Our target is the nucleoid-associated protein Rru_A3472, and our starting design is a nanobody that sits across its helices and loops, using framework residues as well as CDRs. Every structure and binding effect here comes from computation, not measurement.

Here is the target: MKNIGQMLKQAQQLQTRMAEVQEELKAMDVSGQSAAGMCVVTLDGKGGVRSIKIDPSLVDPKETEVMEDLIVAAFNDAKAKVDEMVKEKMSELTGGLKLPPGMSLPF

And here is the nanobody, numbered sequentially rather than by an antibody scheme: QVKLEESGGGLVQAGRSLRLSCAASEHLGDALLVGWFRQAPGKERESVAVILGRSGRISYADSVKGRFTISRDNAKKTLYLQMNSLKPEDTAVYYCAALLRGRELYESWGQGTQVTVSS

On one side, the binder's F37, R45, S47, V50 and W109 cover a nonpolar patch formed by target A35, A36 and M38. On the other, the target is acidic. In the binder's CDR2, R57 forms a salt bridge with target D60, and S55 hydrogen-bonds to target E63. In CDR3, R101 pairs with target D69, while L99 rests on target L70.

We call the best design so far the template, and each candidate is made from it. Substitutions are always in the binder.

## R57Y and E107G

The predicted affinity of the R57Y, E107G variant, set against the template, comes out behind. Tyrosine cannot keep R57's salt bridge to target D60, and glycine removes the CDR3 side chain that lies against target S34 and hydrogen-bonds to the backbone of target A35. Either loss could matter, but the candidate cannot be placed reliably on the target.

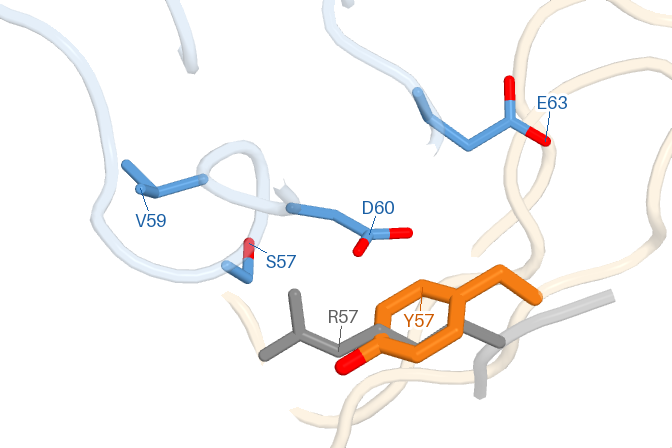
R57Y is shown near target S57, V59, D60 and E63, with the old side chain gray, the new one orange and the target blue. Only one of the repeated predictions is pictured each time, with dashes for its possible hydrogen bonds; some don't hold up in repeat predictions, and the text doesn't count them.

## E104D

The E104D variant is predicted to bind the target about as well. Neither acid makes lasting contact from this CDR3 position, which may be why shortening it matters little. Binder E107 slips off target S34 at no evident cost, and the template stays.

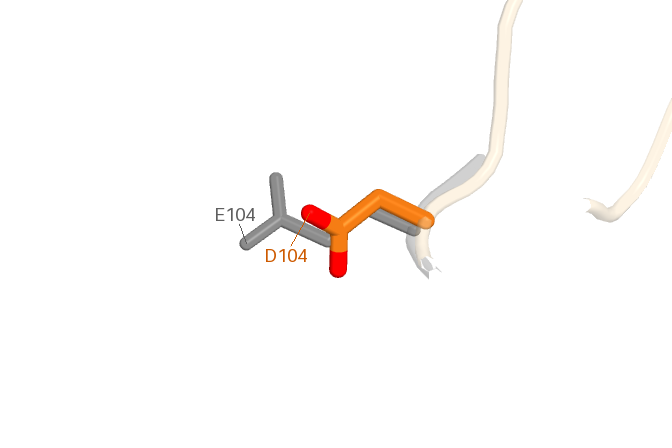
E104D is shown, with no target residue near enough to draw.

## L52I and S55D

So here's the deal with L52I plus S55D: the variant is predicted to bind better. In CDR2, L52 only grazes the target, whereas isoleucine, branched nearer the backbone, settles against target S57 and V66. D55 gives up serine's hydrogen bonds to target E63 and puts a like charge beside it. The packing plausibly outweighs that repulsion, though the effects aren't separated. Both substitutions enter the template.

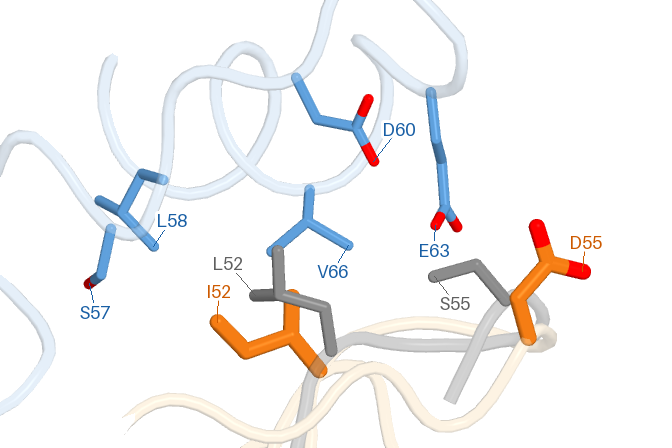
L52I and S55D appear with target S57, L58, D60, E63 and V66.

## I52V and R57H

After I52V and R57H, the computed affinity is far lower. Valine has less reach toward target S57 and V66, and histidine, short and mostly neutral, is a poor substitute for arginine opposite target D60. We infer this from the old contacts alone, since no dependable complex emerges.

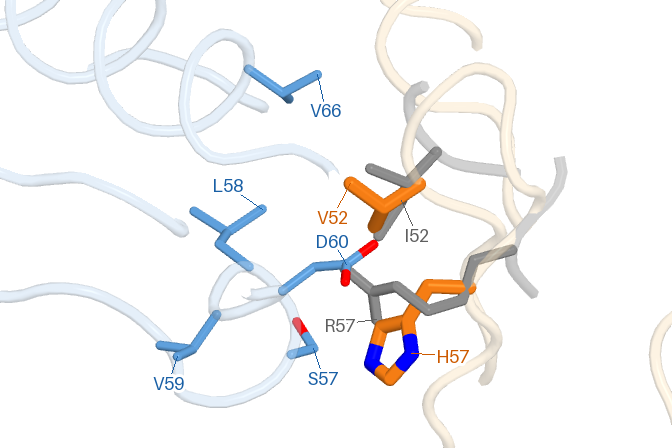
I52V and R57H appear with target S57, L58, V59, D60 and V66.

## S59R

With S59R, interaction with the target is expected to be disfavoured. This CDR2 serine just brushes target S57, while arginine leans on it and forms a salt bridge with the target's D55. That looks attractive, so the contacts don't explain the loss.

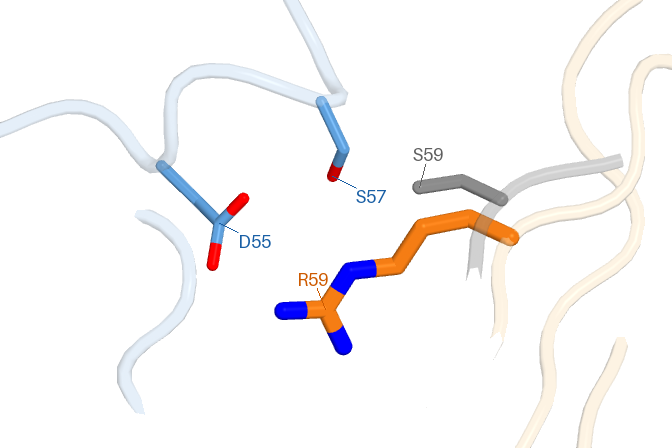
S59R appears with target D55 and S57.

## I52H and S59N

Now it is I52H with S59N that we evaluate, and the result is a far looser predicted binder than the template. A polar ring replaces the isoleucine on target S57 and V66, and an amide replaces a serine that hardly meets the target. The ring is the likelier culprit, but the substitutions come together and the binding geometry is uncertain.

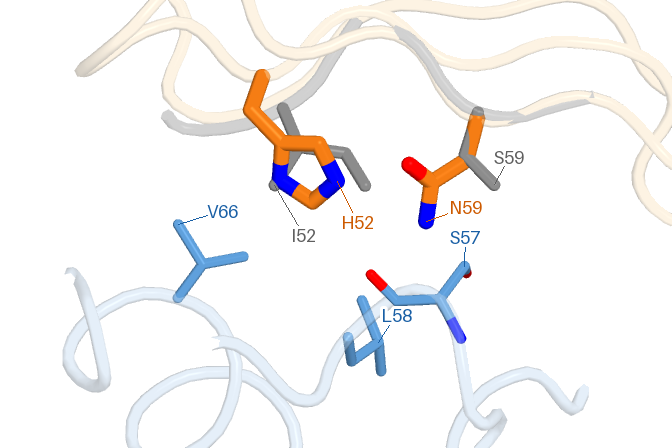
I52H and S59N are laid onto the template's pose, near target S57, L58 and V66.

## I52V and G53T

Set against the template, the modelled affinity of the I52V, G53T variant comes out far behind. Valine again trims the side chain on target S57 and V66. Threonine adds bulk where glycine skims target E63 and V66, and may restrict the CDR2 backbone. Without a trustworthy pose, both explanations stay tentative.

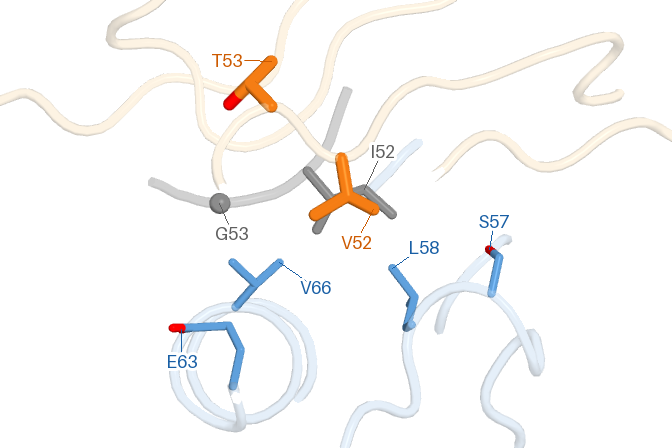
I52V and G53T appear with target S57, L58, E63 and V66.

## D55R

The D55R variant is predicted to bind the target better. The aspartate beside target E63 gives way to an arginine that forms a salt bridge with target D60, lies along target K62 and E63, and makes a backbone hydrogen bond to the latter. Matching this mostly acidic loop apparently outweighs the like charge of K62. We carry R55 forward.

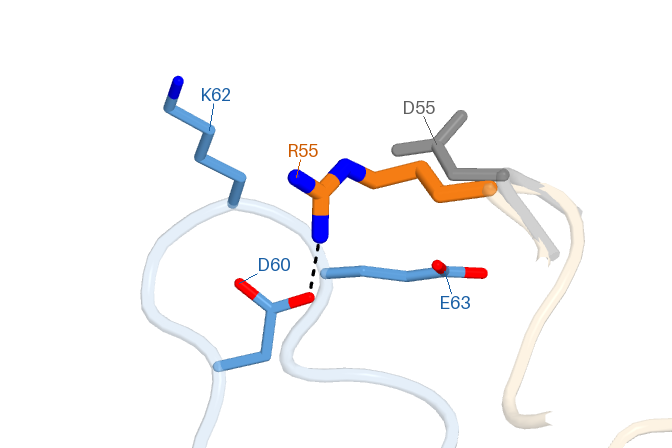
D55R appears with target D60, K62 and E63.

## Y106T

Here's the deal with Y106T: it is modelled as binding better, and it joins the template. Neither tyrosine nor threonine holds on to the target from this CDR3 position, and binder L99 even loses its contact with target L70. The contacts leave this gain unexplained.

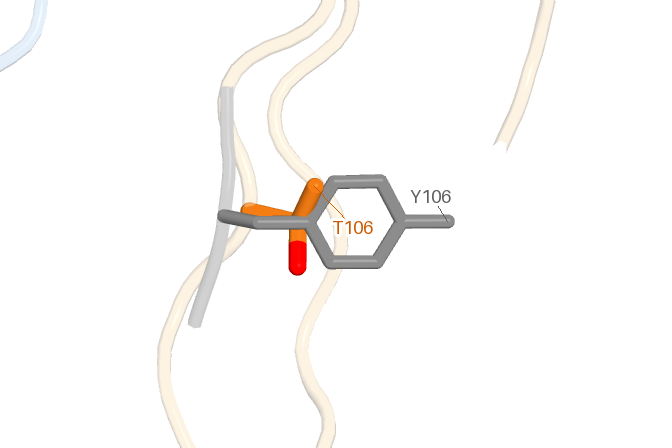
Y106T is shown, with no target residue within drawing range.

## G53D, S59A and L99F

After G53D, S59A and L99F, the predicted affinity is lower. A59, like serine, scarcely reaches target S57, and F99, like leucine, rests on target A35. D53, however, presses a negative charge against target E63, where glycine left room. Binder I52 also leaves target S57, and binder R54 loses a backbone hydrogen bond to target E63. The aspartate may be unsettling CDR2, though it isn't tested alone.

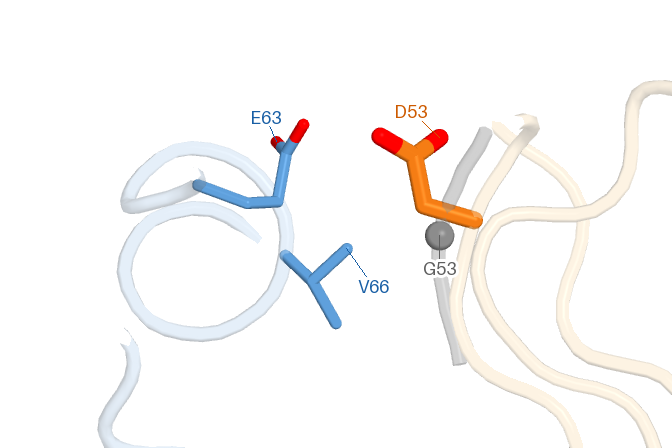
G53D appears with target E63 and V66.

## I52L, R55S and R103Y

Under I52L, R55S and R103Y, binding is expected to be strongly disfavoured. Leucine only skirts target S57 and V66, and serine keeps contact with target E63 but loses the salt bridge to target D60. Position 103, in CDR3, has no stable contact before or after, so suspicion falls on the CDR2 reversions.

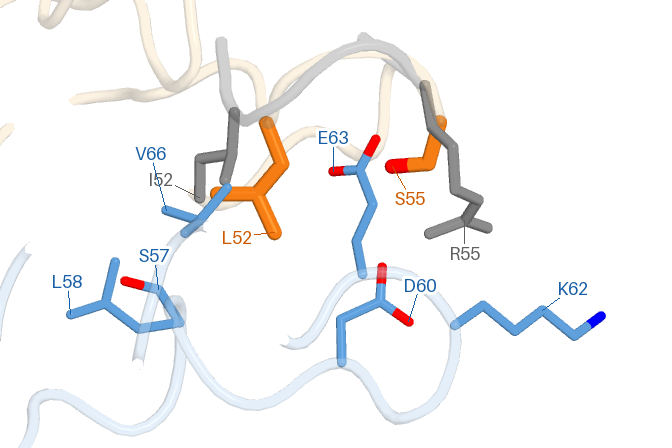
I52L and R55S appear with target S57, L58, D60, K62, E63 and V66.

## I52N

Here it is I52N alone that we evaluate, and the predicted binder is far looser than the template. Asparagine is similar in size to isoleucine but polar, and close packing on target S57 and V66 dwindles to a glancing touch. This isolates position 52 and suggests that it needs a snug hydrophobic fit.

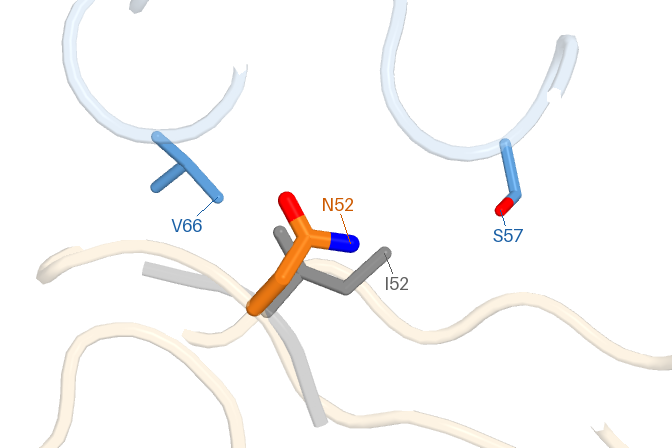
I52N appears with target S57 and V66.

## I52L and R55S

The computed affinity of the I52L, R55S variant comes out far behind the template's. Leucine shifts from target S57 and V66 toward the charged D60 and E63, and serine offers target D60 a hydrogen bond in place of a salt bridge. So this pair is enough for a large loss without R103Y.

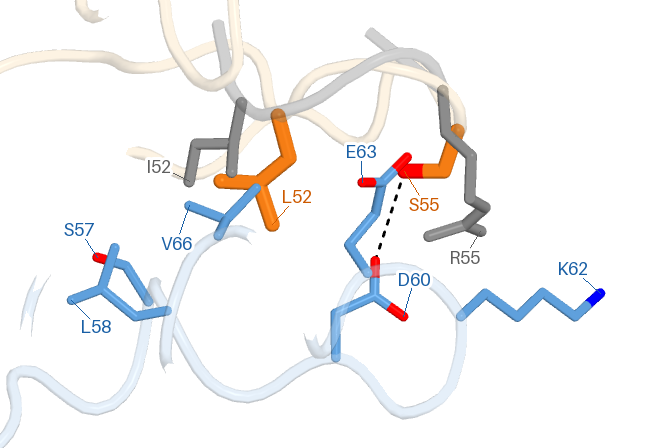
I52L and R55S are drawn beside target S57, L58, D60, K62, E63 and V66.

## R57Y and E107Y

The R57Y, E107Y variant is predicted to bind far worse. Bulky rings replace both the arginine paired with target D60 and the glutamate bonded to the backbone of target A35. Losing those polar anchors is a plausible cause, but we get no reliable picture of where the tyrosines go.

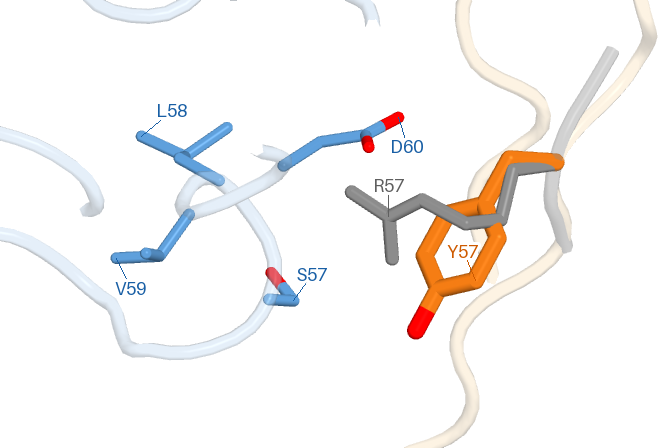
R57Y is laid onto the template's pose, near target S57, L58, V59 and D60.

## D30G, L32Q and G56S

So here's the deal with D30G, L32Q and G56S: together they are predicted to improve binding. In CDR1, L32 rests against the charged target D69, whereas glutamine hydrogen-bonds to it and contacts target V66. Elsewhere, binder F37, V50 and L99 gain packing on target A35, M38 and L70, respectively. Positions 30 and 56 make no persistent contact either way, so Q32 is the visible explanation, though not a proven one. All three go into the template.

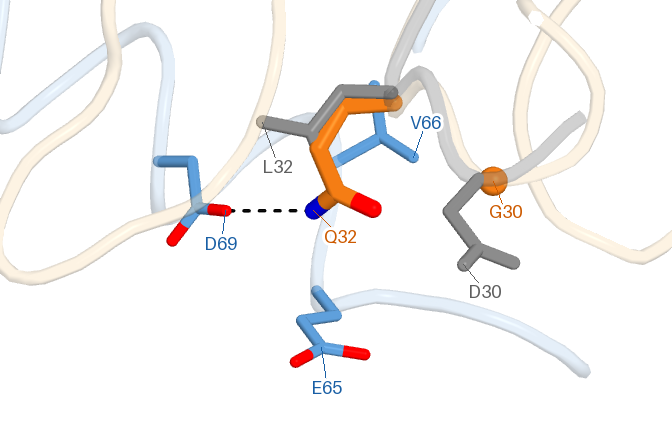
L32Q and D30G appear with target E65, V66 and D69.

## R54L and R101Y

After R54L and R101Y, the modelled affinity is lower. In the template, R54 of CDR2 pairs with target E65, and R101 of CDR3 with target E65 and D69. Leucine keeps only the backbone hydrogen bond to target E63, and tyrosine hydrogen-bonds to that same residue. Neutral side chains seem to serve this acidic helix less well.

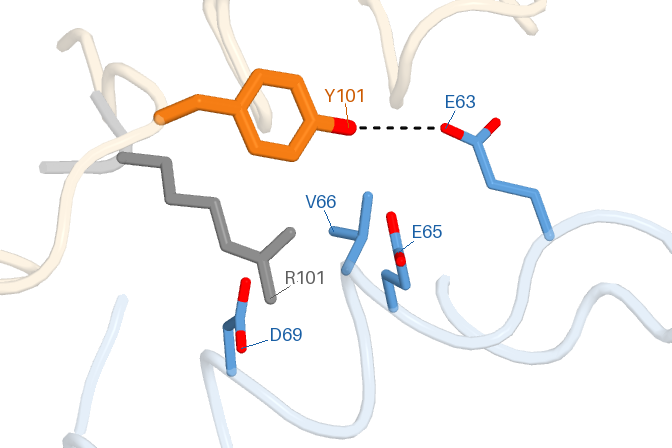
R101Y appears with target E63, E65, V66 and D69.

## Q32R and R57A

With Q32R and R57A, binding is expected to be essentially unaffected. R32 stays on target V66 and turns the hydrogen bond with target D69 into a salt bridge. A57 loses the arginine's hold on target D60 and the backbone of target S57. A gain may be cancelling a loss, and we keep the template.

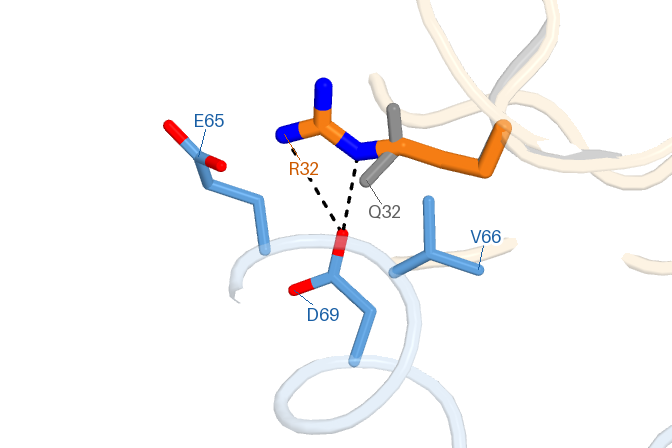
Q32R appears with target E65, V66 and D69.

## R55Y, R101N and L105K

It is R55Y, R101N and L105K that we evaluate here, and the result is a looser predicted binder than the template. Y55 lies on target K62 and E63 without the salt bridge to target D60, and N101 lets go of target E65 and D69. In CDR3, K105 trades leucine's packing on target D69 and L70 for contacts with target Q33 and A73 and a salt bridge to target D77. These apparently fail to repay the losses.

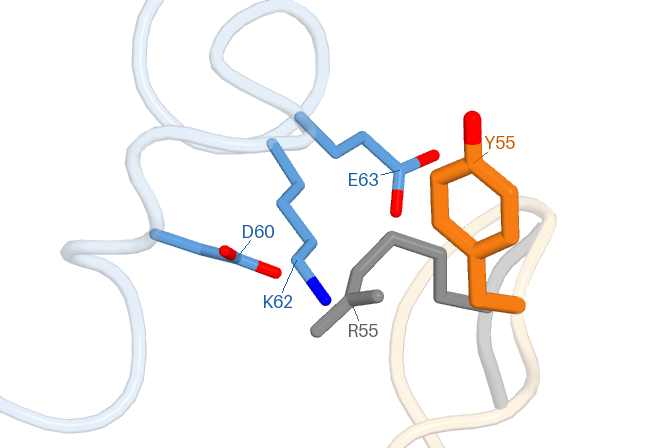
R55Y appears with target D60, K62 and E63.

## What this target wants

The best design carries D30G, L32Q, L52I, S55R, G56S and Y106T. It is predicted to bind far better than the starting design, with a confidently modelled interface.

Here is its sequence: QVKLEESGGGLVQAGRSLRLSCAASEHLGGAQLVGWFRQAPGKERESVAVIIGRRSRISYADSVKGRFTISRDNAKKTLYLQMNSLKPEDTAVYYCAALLRGRELTESWGQGTQVTVSS

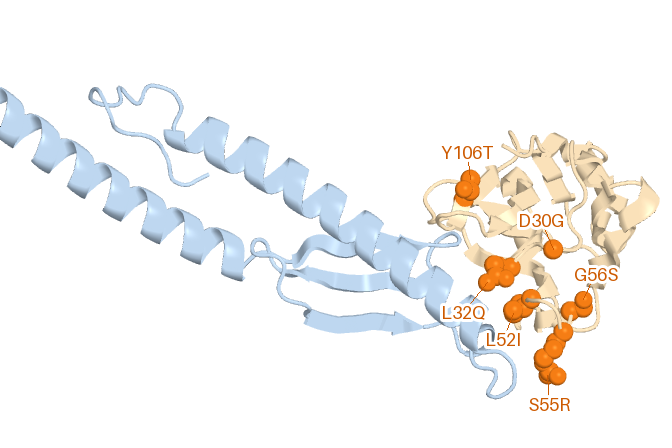
The whole complex is shown with the target pale blue, the binder pale orange and the side chains that differ from the start as orange spheres.

The predictions favour isoleucine at binder position 52, fitted against target S57 and V66. Asparagine there is very costly, and every candidate that swaps it for valine, leucine or histidine also falls far behind, though always alongside other substitutions.

Around that contact, they favour positive charge facing the target's acids: binder R55 and R57 at D60, binder R54 at E65, and binder R101 at E65 and D69. Glutamine at binder 32 gives target D69 a polar partner, and R57 is removed without evident cost only when position 32 becomes arginine. The target's A35, A36 and M38 stay covered by largely hydrophobic binder residues, including L33, F37, V50, L99 and W109, with binder E107 bonded to the backbone there, although most of that patch goes untested.

The predictions argue against acids at binder 55, and probably 53, beside target E63, and against exchanging paired arginines for neutral residues without compensation. Nor do they reward every new salt bridge: arginine at binder 59 makes one and still lowers the predicted affinity.